# Interface changes in an antibody Fv designed against a winged helix-turn-helix regulator

The target is a winged helix-turn-helix transcriptional regulator from an unclassified Methanobrevibacter.

Target sequence: MDDEMLKLMARINISSYRLKTVKSLKEGDKIPSQIAKDVDIRINHISGILKELKELGVVVCLNEEDKRNRVYRLTPTGRQIADYLD

Starting Fv, numbered sequentially along each chain: VH: QVQLQQWGAGLLKPSETLSLTCAVYGGSLGGYLQSWIRQPPGKGLEWIGEIDALGGPLYNPSLKSRVTMSVDTSKNQFSLKVSSVTAADTAVYFCARSKLSSLAFDVWGKGTTVTVSS VL: QSVLTQPPSASGTPGQRVSISCSGSSSSDLSFLVWWYQQLPGTAPKLLIFHKSNRPSGVPDRFSGSKSGTSASLAISGLRSEDEADYYCAAADRVSGTWVFGTGTKVTVL

Co-folded model of the target and the binder:
């Protein structure tokens, strides 16, 4: 595992909300309301977490053009991190 | 305006390792997933795998034990290796990329014909 | 691994409408999103439809996509001779994220 991967894992692991979001998406693609329920936070708060994870290259929105029912998933790197961090 | 150019050896013997490279011109690897898709003669498309710009791979489960992909951001290139080839690996191999925002394979290489002799 | 089944062929005369179905083995395979690709003879595939019904810039509006339950459909209205090609649907597994292409449909313009 290279230094960039270790740095990325650390940035996720220090935030319980980032970590829980990544773990929620291990179960499969989800919309923000499903993720918010898994993480146990308000839906408007999960939007900020997803934006952070997208900027880190850990999640992607499959249909950013849509205003509703945006579906999120782990990127290959995000899946690798999720597997490593349990 | 973005183009993918691909190259690699097209004739292999059984048990050899297939090695292909794809270069991205007119764009970057960031914001995209780099993919390989193959098509045996007269048959349909089979996704081999993808790799993001950070080097994280995801492979077709049926091929995972024999497939390795890599990315070289300094050269704007990504590569495929398939070990222990057999006649079943004879196909046209395409590189493609997909936008992270849509996951659509929107730009494709022209394909490399790979033949595994008997 | 999921399988996306398409009819092996479809045909029509110029100006007609042709529809191609794409069916998954379970609703989770196609529950969110589907993609469609056109492959002209001797060429690489080309994106026609993403996320059920969206067309990228440059794809004529006579190509349309839809989804109902476990099935997706590509329709070609106003069929033209240049539409003679192979057509593939695609979807990613919701859990693993791995891609599956449909079995392919050869469209013939009579």
């Amino acid at each position: 595992m290279d230094d960039e991967m270790l740095k990325l894992m650390a940035r996720i692991n220090i935030s319980s909300y980032r970590l829980k979001t990544v773990k929620s998406l291990k179960e499969g693609d989800k919309i923000p309301s499903q993720i918010a329920k898994d993480v146990d936070i308000r839906i408007n708060h999960i939007s900020g977490i997803l934006k952070e994870l997208k900027e880190l290259g850990v999640v992607v929105c499959l249909n950013e053009e849509d205003k509703r029912n945006r579906v999120y998933r782990l990127t290959p790197t995000g899946r690798q991190i999720a597997d490593y961090l349990d | 305006q973005v183009q993918l150019q691909q190259w690699g050896a097209g004739l292999l013997k059984p048990s050899e390792t297939l090695s292909l490279t794809c270069a991205v011109y007119g764009g970057s690897l960031g914001g995209y997933l780099q993919s390989w898709i193959r098509q045996p003669p007269g048959k349909g498309l089979e996704w081999i795998g993808e790799i993001d710009a950070l080097g994280g791979p995801l492979y077709n489960p049926s091929l995972k034990s024999r497939v390795t992909m890599s990315v070289d951001t300094s050269k704007n290139q990504f590569s495929l290796k398939v070990s222990s080839v057999t006649a079943a690996d004879t196909a046209v191999y395409f590189c493609a990329r997909s936008k992270l925002s849509s996951l659509a394979f929107d730009v494709w290489g022209k394909g490399t014909t790979v033949t595994v002799s008997s | 691994q999921s399988v996306l089944t398409q009819p092996p062929s479809a045909s029509g005369t110029p100006g007609q409408r042709v529809s191609i179905s794409c069916s998954g083995s379970s609703s989770s395979d196609l529950s969110f999103l589907v993609w469609w690709y056109q492959q002209l003879p001797g060429t690489a595939p080309k994106l026609l439809i993403f996320h059920k019904s969206n067309r990228p810039s440059g794809v004529p509006d006579r190509f349309s996509g839809s989804k109902s339950g476990t099935s997706a459909s590509l329709a070609i209205s106003g069929l033209r001779s240049e539409d003679e090609a192979d057509y593939y649907c695609a979807a990613a597994d919701r859990v693993s994220g791995t891609w599956v292409f449909g079995t392919g449909t050869k469209v013939t313009v009579l």

All structures and binding effects described here are computed, and none is measured experimentally.

## Light-chain CDR-L3 and CDR-L1

Light-chain G97→I, in CDR-L3, is predicted to be strongly deleterious. The glycine backbone hydrogen-bonds to target R73, whereas the variant cannot be placed reliably on the target. A bulky, β-branched side chain may not fit this part of the loop. The starting design remains the running best.

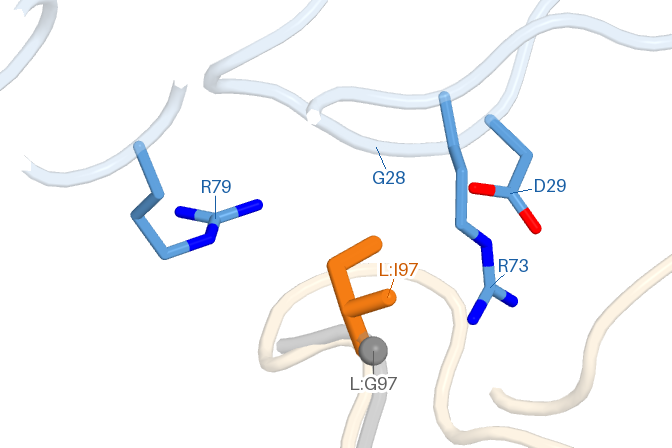
Light-chain G97→I near target D29, R73 and R79, with the old side chain gray, the new one orange and target residues blue. Only one of the repeated predictions is pictured each time, with dashes for its possible hydrogen bonds; the text goes by what most predictions agree on, which may be fewer bonds.

Light-chain L33→F, in CDR-L1, is computed to be favorable. Leucine touches only target L62, while phenylalanine also reaches N63 and V71. The broader ring plausibly covers this partly nonpolar patch well enough to offset two losses: light-chain F50 leaves target E65, and light-chain R94 gives up a hydrogen bond to the target D29 backbone. This variant becomes the running best.

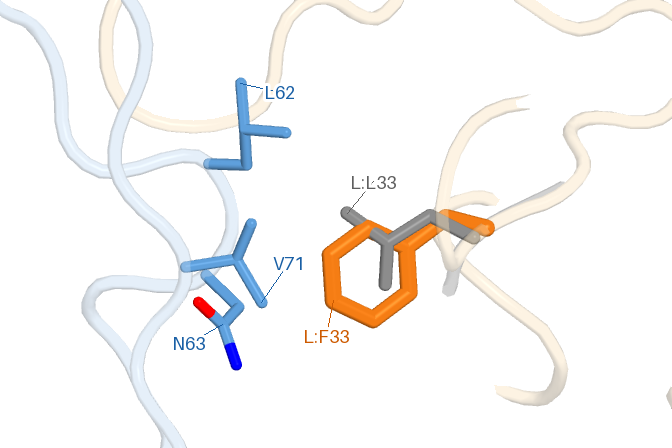
Light-chain L33→F beside target L62, N63 and V71.

## Heavy-chain CDR-H2 and CDR-H3

Heavy-chain L54→D, in CDR-H2, ranks far worse and is discarded. Leucine rests against target T77, in a helix, but aspartate yields no dependable model of the complex. The likely cost is replacing nonpolar packing with a charge that is hard to bury.

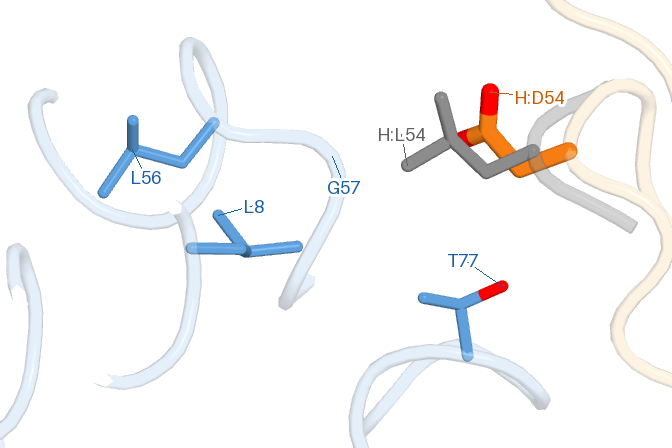
Heavy-chain L54→D among target L8, L56, G57 and T77.

Heavy-chain S101→Y, in CDR-H3, is strongly disfavored by the calculation. Tyrosine keeps the serine's contact with target E64 and adds a main-chain hydrogen bond with target N63. These contacts do not explain the penalty, and serine stays.

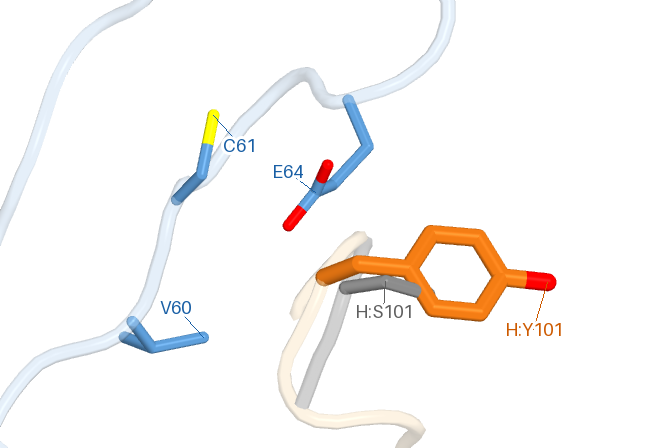
Heavy-chain S101→Y with target V60, C61 and E64.

For heavy-chain S101→F, the predicted effect is also strongly negative. Serine lies against target E64, while the phenylalanine variant has no well-defined binding mode and is dropped. Together, the two aromatic changes suggest that this position needs a small side chain.

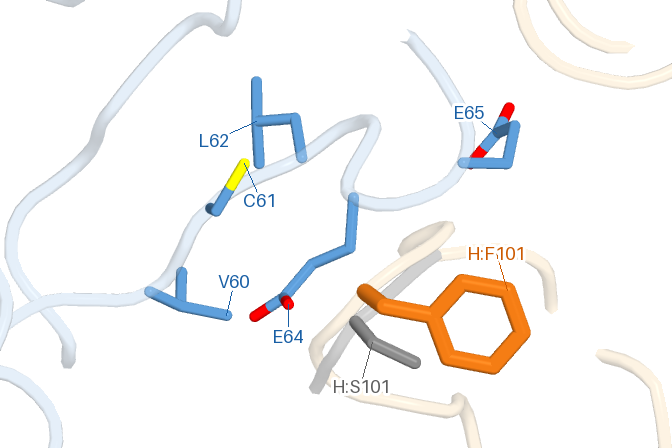
Heavy-chain S101→F near target V60, L62, E64 and E65.

Heavy-chain L54→Y is predicted to be neutral. Tyrosine retains the contact with target T77, extends to E4 and L8, and hydrogen-bonds to the L56 backbone. Elsewhere, heavy-chain L103 replaces heavy-chain L100 against target V60, and light-chain N54 meets target E65. The site appears to accept a large uncharged residue, but the extra contacts bring no advantage, so leucine is kept.

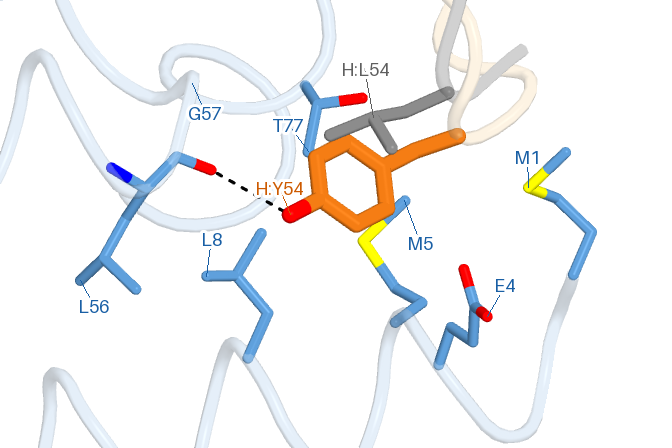
Heavy-chain L54→Y with target E4, L8, L56 and T77.

Heavy-chain E50→Y + D52→S is computed to be highly unfavorable and is not adopted. Both original CDR-H2 residues touch target P76, and heavy-chain D52 hydrogen-bonds to the backbone and side chain of target T77. The variant gives no trustworthy bound structure. Serine may be too short to preserve those bonds, or tyrosine may crowd the proline, but the paired changes cannot separate these possibilities.

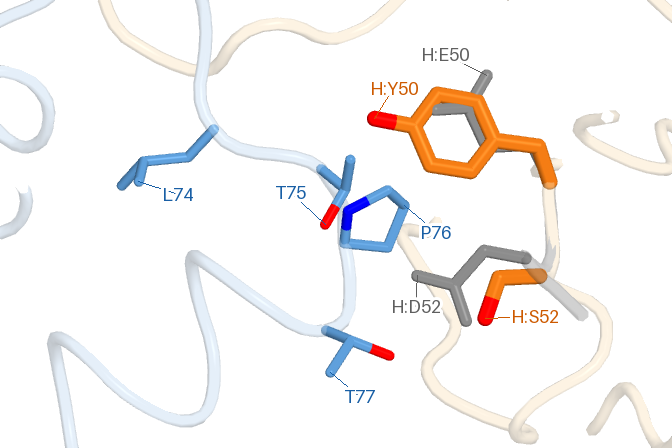
Heavy-chain E50→Y + D52→S, superimposed on the earlier design's pose, near target T75, P76 and T77.

## Loops around target D29, R73 and P76

Light-chain F32→P, in CDR-L1, ranks better and is carried forward. Phenylalanine contacts target D29 and V71, whereas proline only grazes V71. Meanwhile, the backbone of light-chain D93 gains a hydrogen bond to target R73. Since direct packing decreases, the benefit may come from a shift in loop shape.

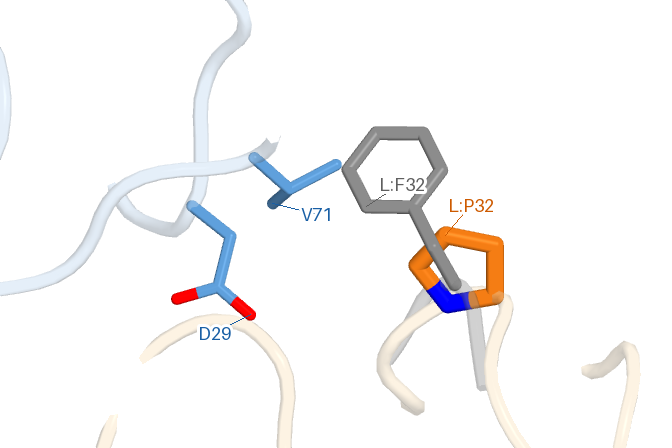
Light-chain F32→P beside target D29 and V71.

The calculation strongly disfavors light-chain V95→P, in CDR-L3. The backbone hydrogen bond to target R79 survives, but the valine's packing against target E27 disappears. Light-chain D93 loses its bond to target R73, and light-chain R94 trades its main-chain pairing with target D29 for another hydrogen bond to that backbone. Although light-chain P32 now sits against target V71, proline at position 95 probably distorts a loop that binds largely through its backbone. Valine is retained.

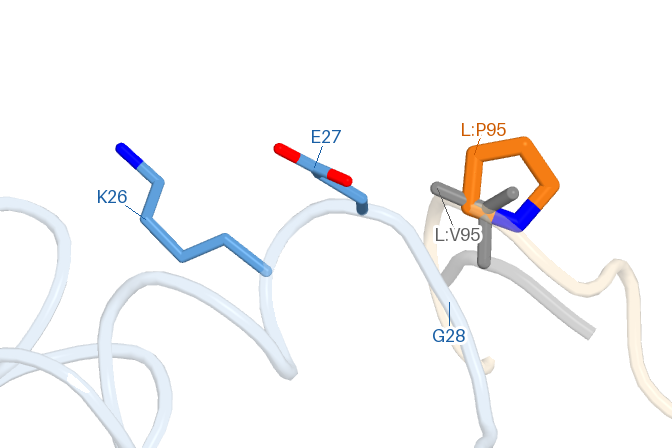
Light-chain V95→P near target K26, E27 and G28.

Heavy-chain P57→A + light-chain A92→T is predicted to be beneficial. In CDR-H2, the proline brushes target P76 and Q80, and alanine brushes only P76. In CDR-L3, threonine turns a marginal contact with target R73 into a hydrogen bond. A hydroxyl is a suitable partner for arginine, but neither change is tested alone, so the gain belongs to the pair. Both enter the running best.

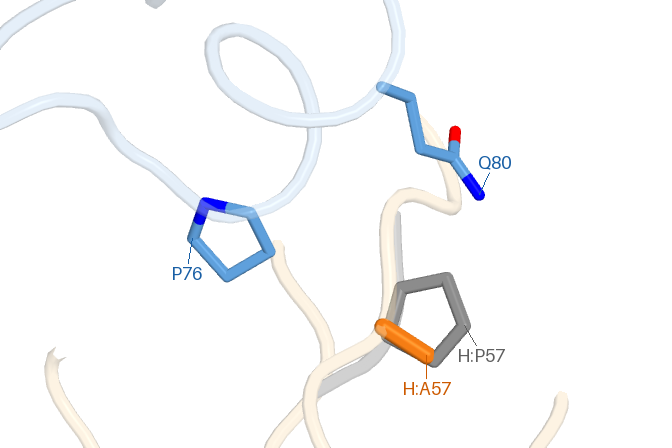
Heavy-chain P57→A with target P76 and Q80.

Light-chain T92→Y ranks far worse. Tyrosine lies against target D29 and R73 but lacks the threonine's hydrogen bond to R73. Heavy-chain E50 gains a salt bridge to that arginine, while light-chain D93 and R94 lose their backbone bonds to target R73 and D29, respectively. The ring seems to disrupt the polar network, and threonine stays.

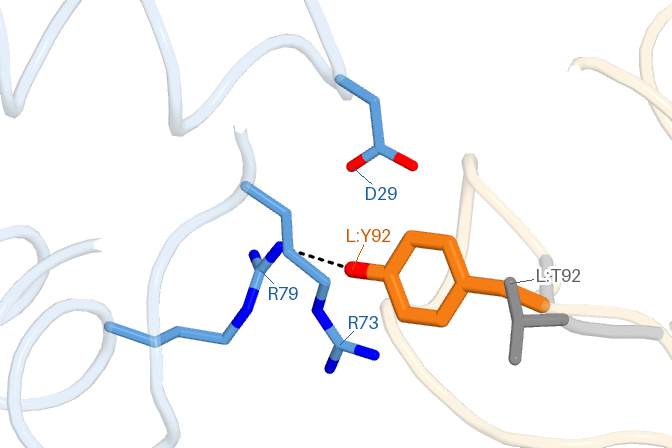
Light-chain T92→Y among target D29, R73 and R79.

## CDR-L1 and its neighbors

Light-chain S31→K makes essentially no predicted difference and is not kept. Serine skims target D29, L62 and R73, and lysine finds no lasting partner. Light-chain P32 gains packing with target L62 and V71, as does light-chain T92 with target R73, while light-chain D93 loses its bond to that arginine. Position 31 appears peripheral.

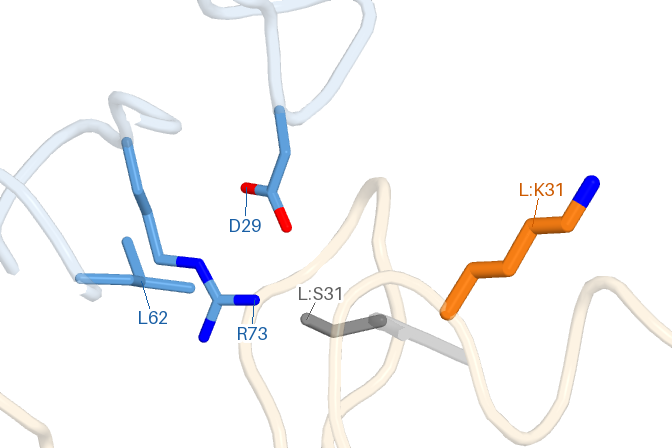
Light-chain S31→K near target D29, L62 and R73.

The predicted effect of light-chain F33→R is negative. Arginine keeps the contact with target N63 but not those with L62 and V71. Also lost are the packing of heavy-chain S101 against target E64, that of light-chain H51 against target N63, and the bond from light-chain D93 to target R73. A flexible, charged side chain is probably a poor cover for leucine and valine, and phenylalanine remains.

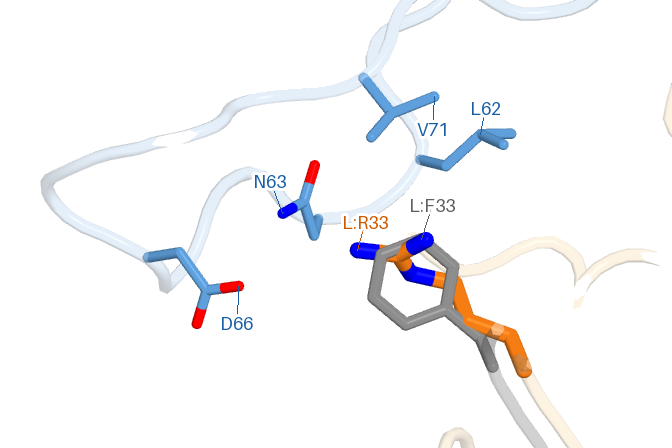
Light-chain F33→R with target L62, N63, D66 and V71.

Light-chain P32→Y + G97→S ranks about level with the running best, which is unchanged. Tyrosine reaches target V71, where proline has no steady contact. Glycine only skirts target R73 and R79, whereas serine packs against the former and hydrogen-bonds to the latter. Light-chain D93 again loses its bond to target R73. An aromatic residue is thus tolerated at position 32 in this setting, so the earlier gain from proline need not reflect removal of a ring.

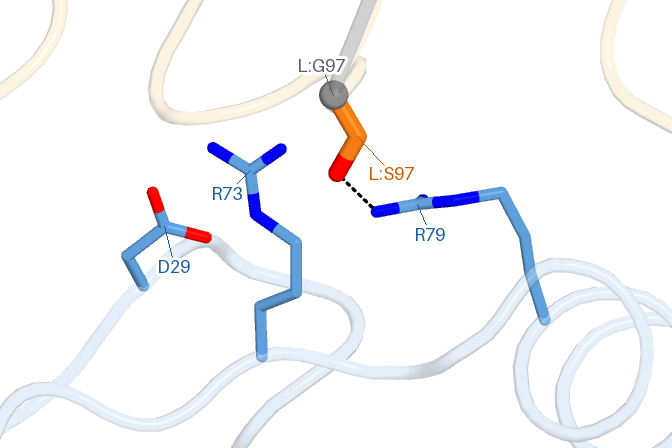
Light-chain G97→S in the paired variant, near target D29, R73 and R79.

## Contacts with target P76 and R79

Heavy-chain E50→L is computed to be unfavorable. Glutamate and leucine both contact target P76, so the contacts leave the difference unexplained. Greater hydrophobicity beside this proline is not enough in itself, and glutamate is kept.

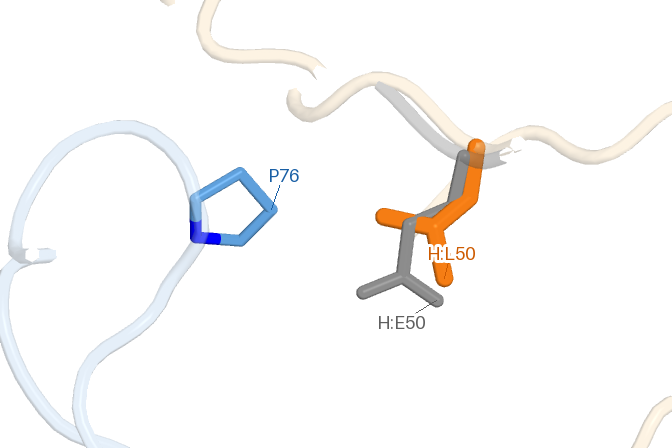
Heavy-chain E50→L beside target P76.

Light-chain G97→S alone is predicted to be neutral and is not carried forward. In place of the glycine's glancing contacts, serine packs against target R73, bonds to it through the backbone, and hydrogen-bonds to target R79. Light-chain T92 also settles against target R73. Set beside the isoleucine result, this suggests room for a small residue, with the new polar contacts perhaps only repaying the cost of displacing water.

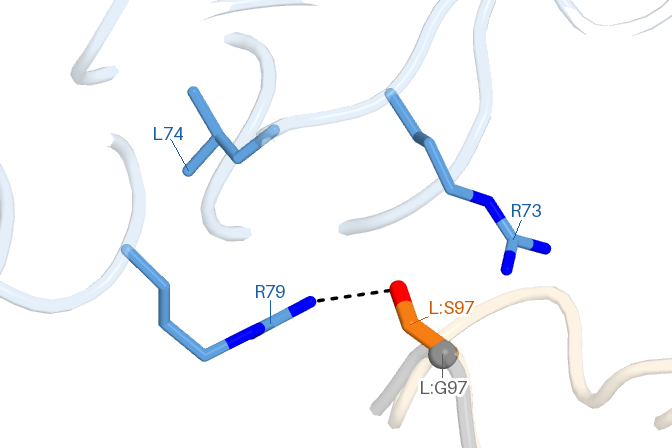
Light-chain G97→S with target R73, L74 and R79.

Light-chain V95→I is neither favored nor disfavored by the calculation. Both residues hydrogen-bond to target R79 through the backbone, and their shared β-branched shape probably preserves the loop geometry. Valine stays.

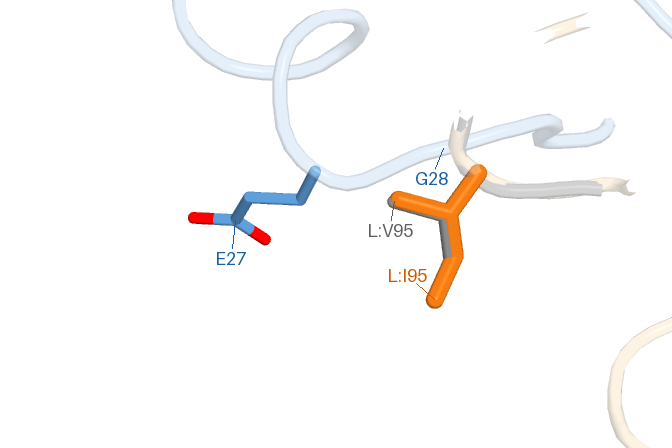
Light-chain V95→I near target E27 and G28.

Heavy-chain L33→I, in CDR-H1, ranks about the same. Leucine sits against target P76, while isoleucine hardly reaches it, suggesting that this contact can loosen at little cost. Leucine is retained.

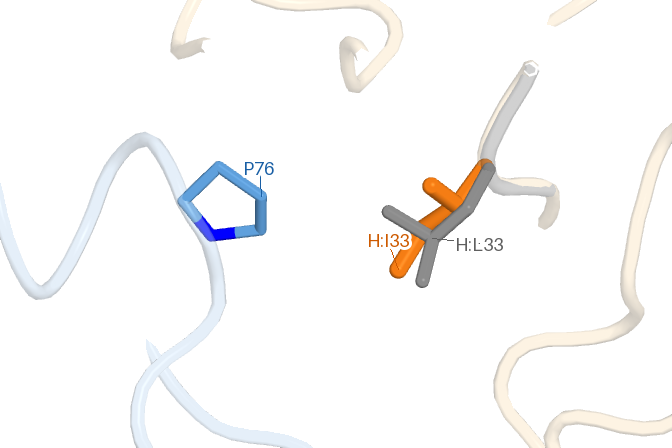
Heavy-chain L33→I beside target P76.

## The whole interface

The best design overall carries heavy-chain P57→A and light-chain F32→P + L33→F + A92→T. It ranks far better than the start, and its interface is predicted with confidence.

Final sequence: VH: QVQLQQWGAGLLKPSETLSLTCAVYGGSLGGYLQSWIRQPPGKGLEWIGEIDALGGALYNPSLKSRVTMSVDTSKNQFSLKVSSVTAADTAVYFCARSKLSSLAFDVWGKGTTVTVSS VL: QSVLTQPPSASGTPGQRVSISCSGSSSSDLSPFVWWYQQLPGTAPKLLIFHKSNRPSGVPDRFSGSKSGTSASLAISGLRSEDEADYYCAATDRVSGTWVFGTGTKVTVL

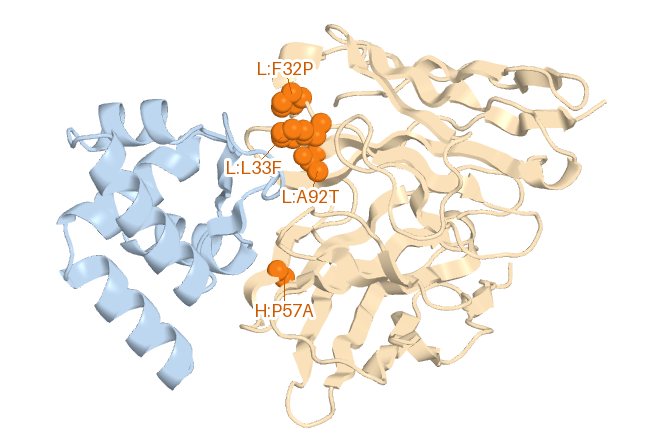
The final complex, with the target pale blue, the binder pale orange and side chains that differ from the start as orange spheres.

Over target L62, N63 and V71, the predictions favor an aromatic ring at light-chain 33, with phenylalanine ahead of leucine and arginine. Proline is favored over phenylalanine at light-chain 32 despite making little contact. Light-chain H51 and heavy-chain L100 and L103 complete the coverage of the target stretch from V60 to E65. Heavy-chain 101 is best left as a small serine, since both aromatic replacements are strongly disfavored.

At target D29, R73 and R79, the predictions favor preserving the backbone hydrogen bonds of light-chain 93 to 96. Compatible light-chain residues are threonine at 92, valine or isoleucine at 95, and glycine or serine at 97. Tyrosine at 92, proline at 95 and isoleucine at 97 are the choices to avoid.

Around target P76 and T77, the predictions favor keeping the acidic heavy-chain E50 and D52, with leucine or tyrosine rather than aspartate at heavy-chain 54. Across the interface, added contacts alone do not reliably improve predicted binding, particularly when they come at the expense of existing backbone hydrogen bonds.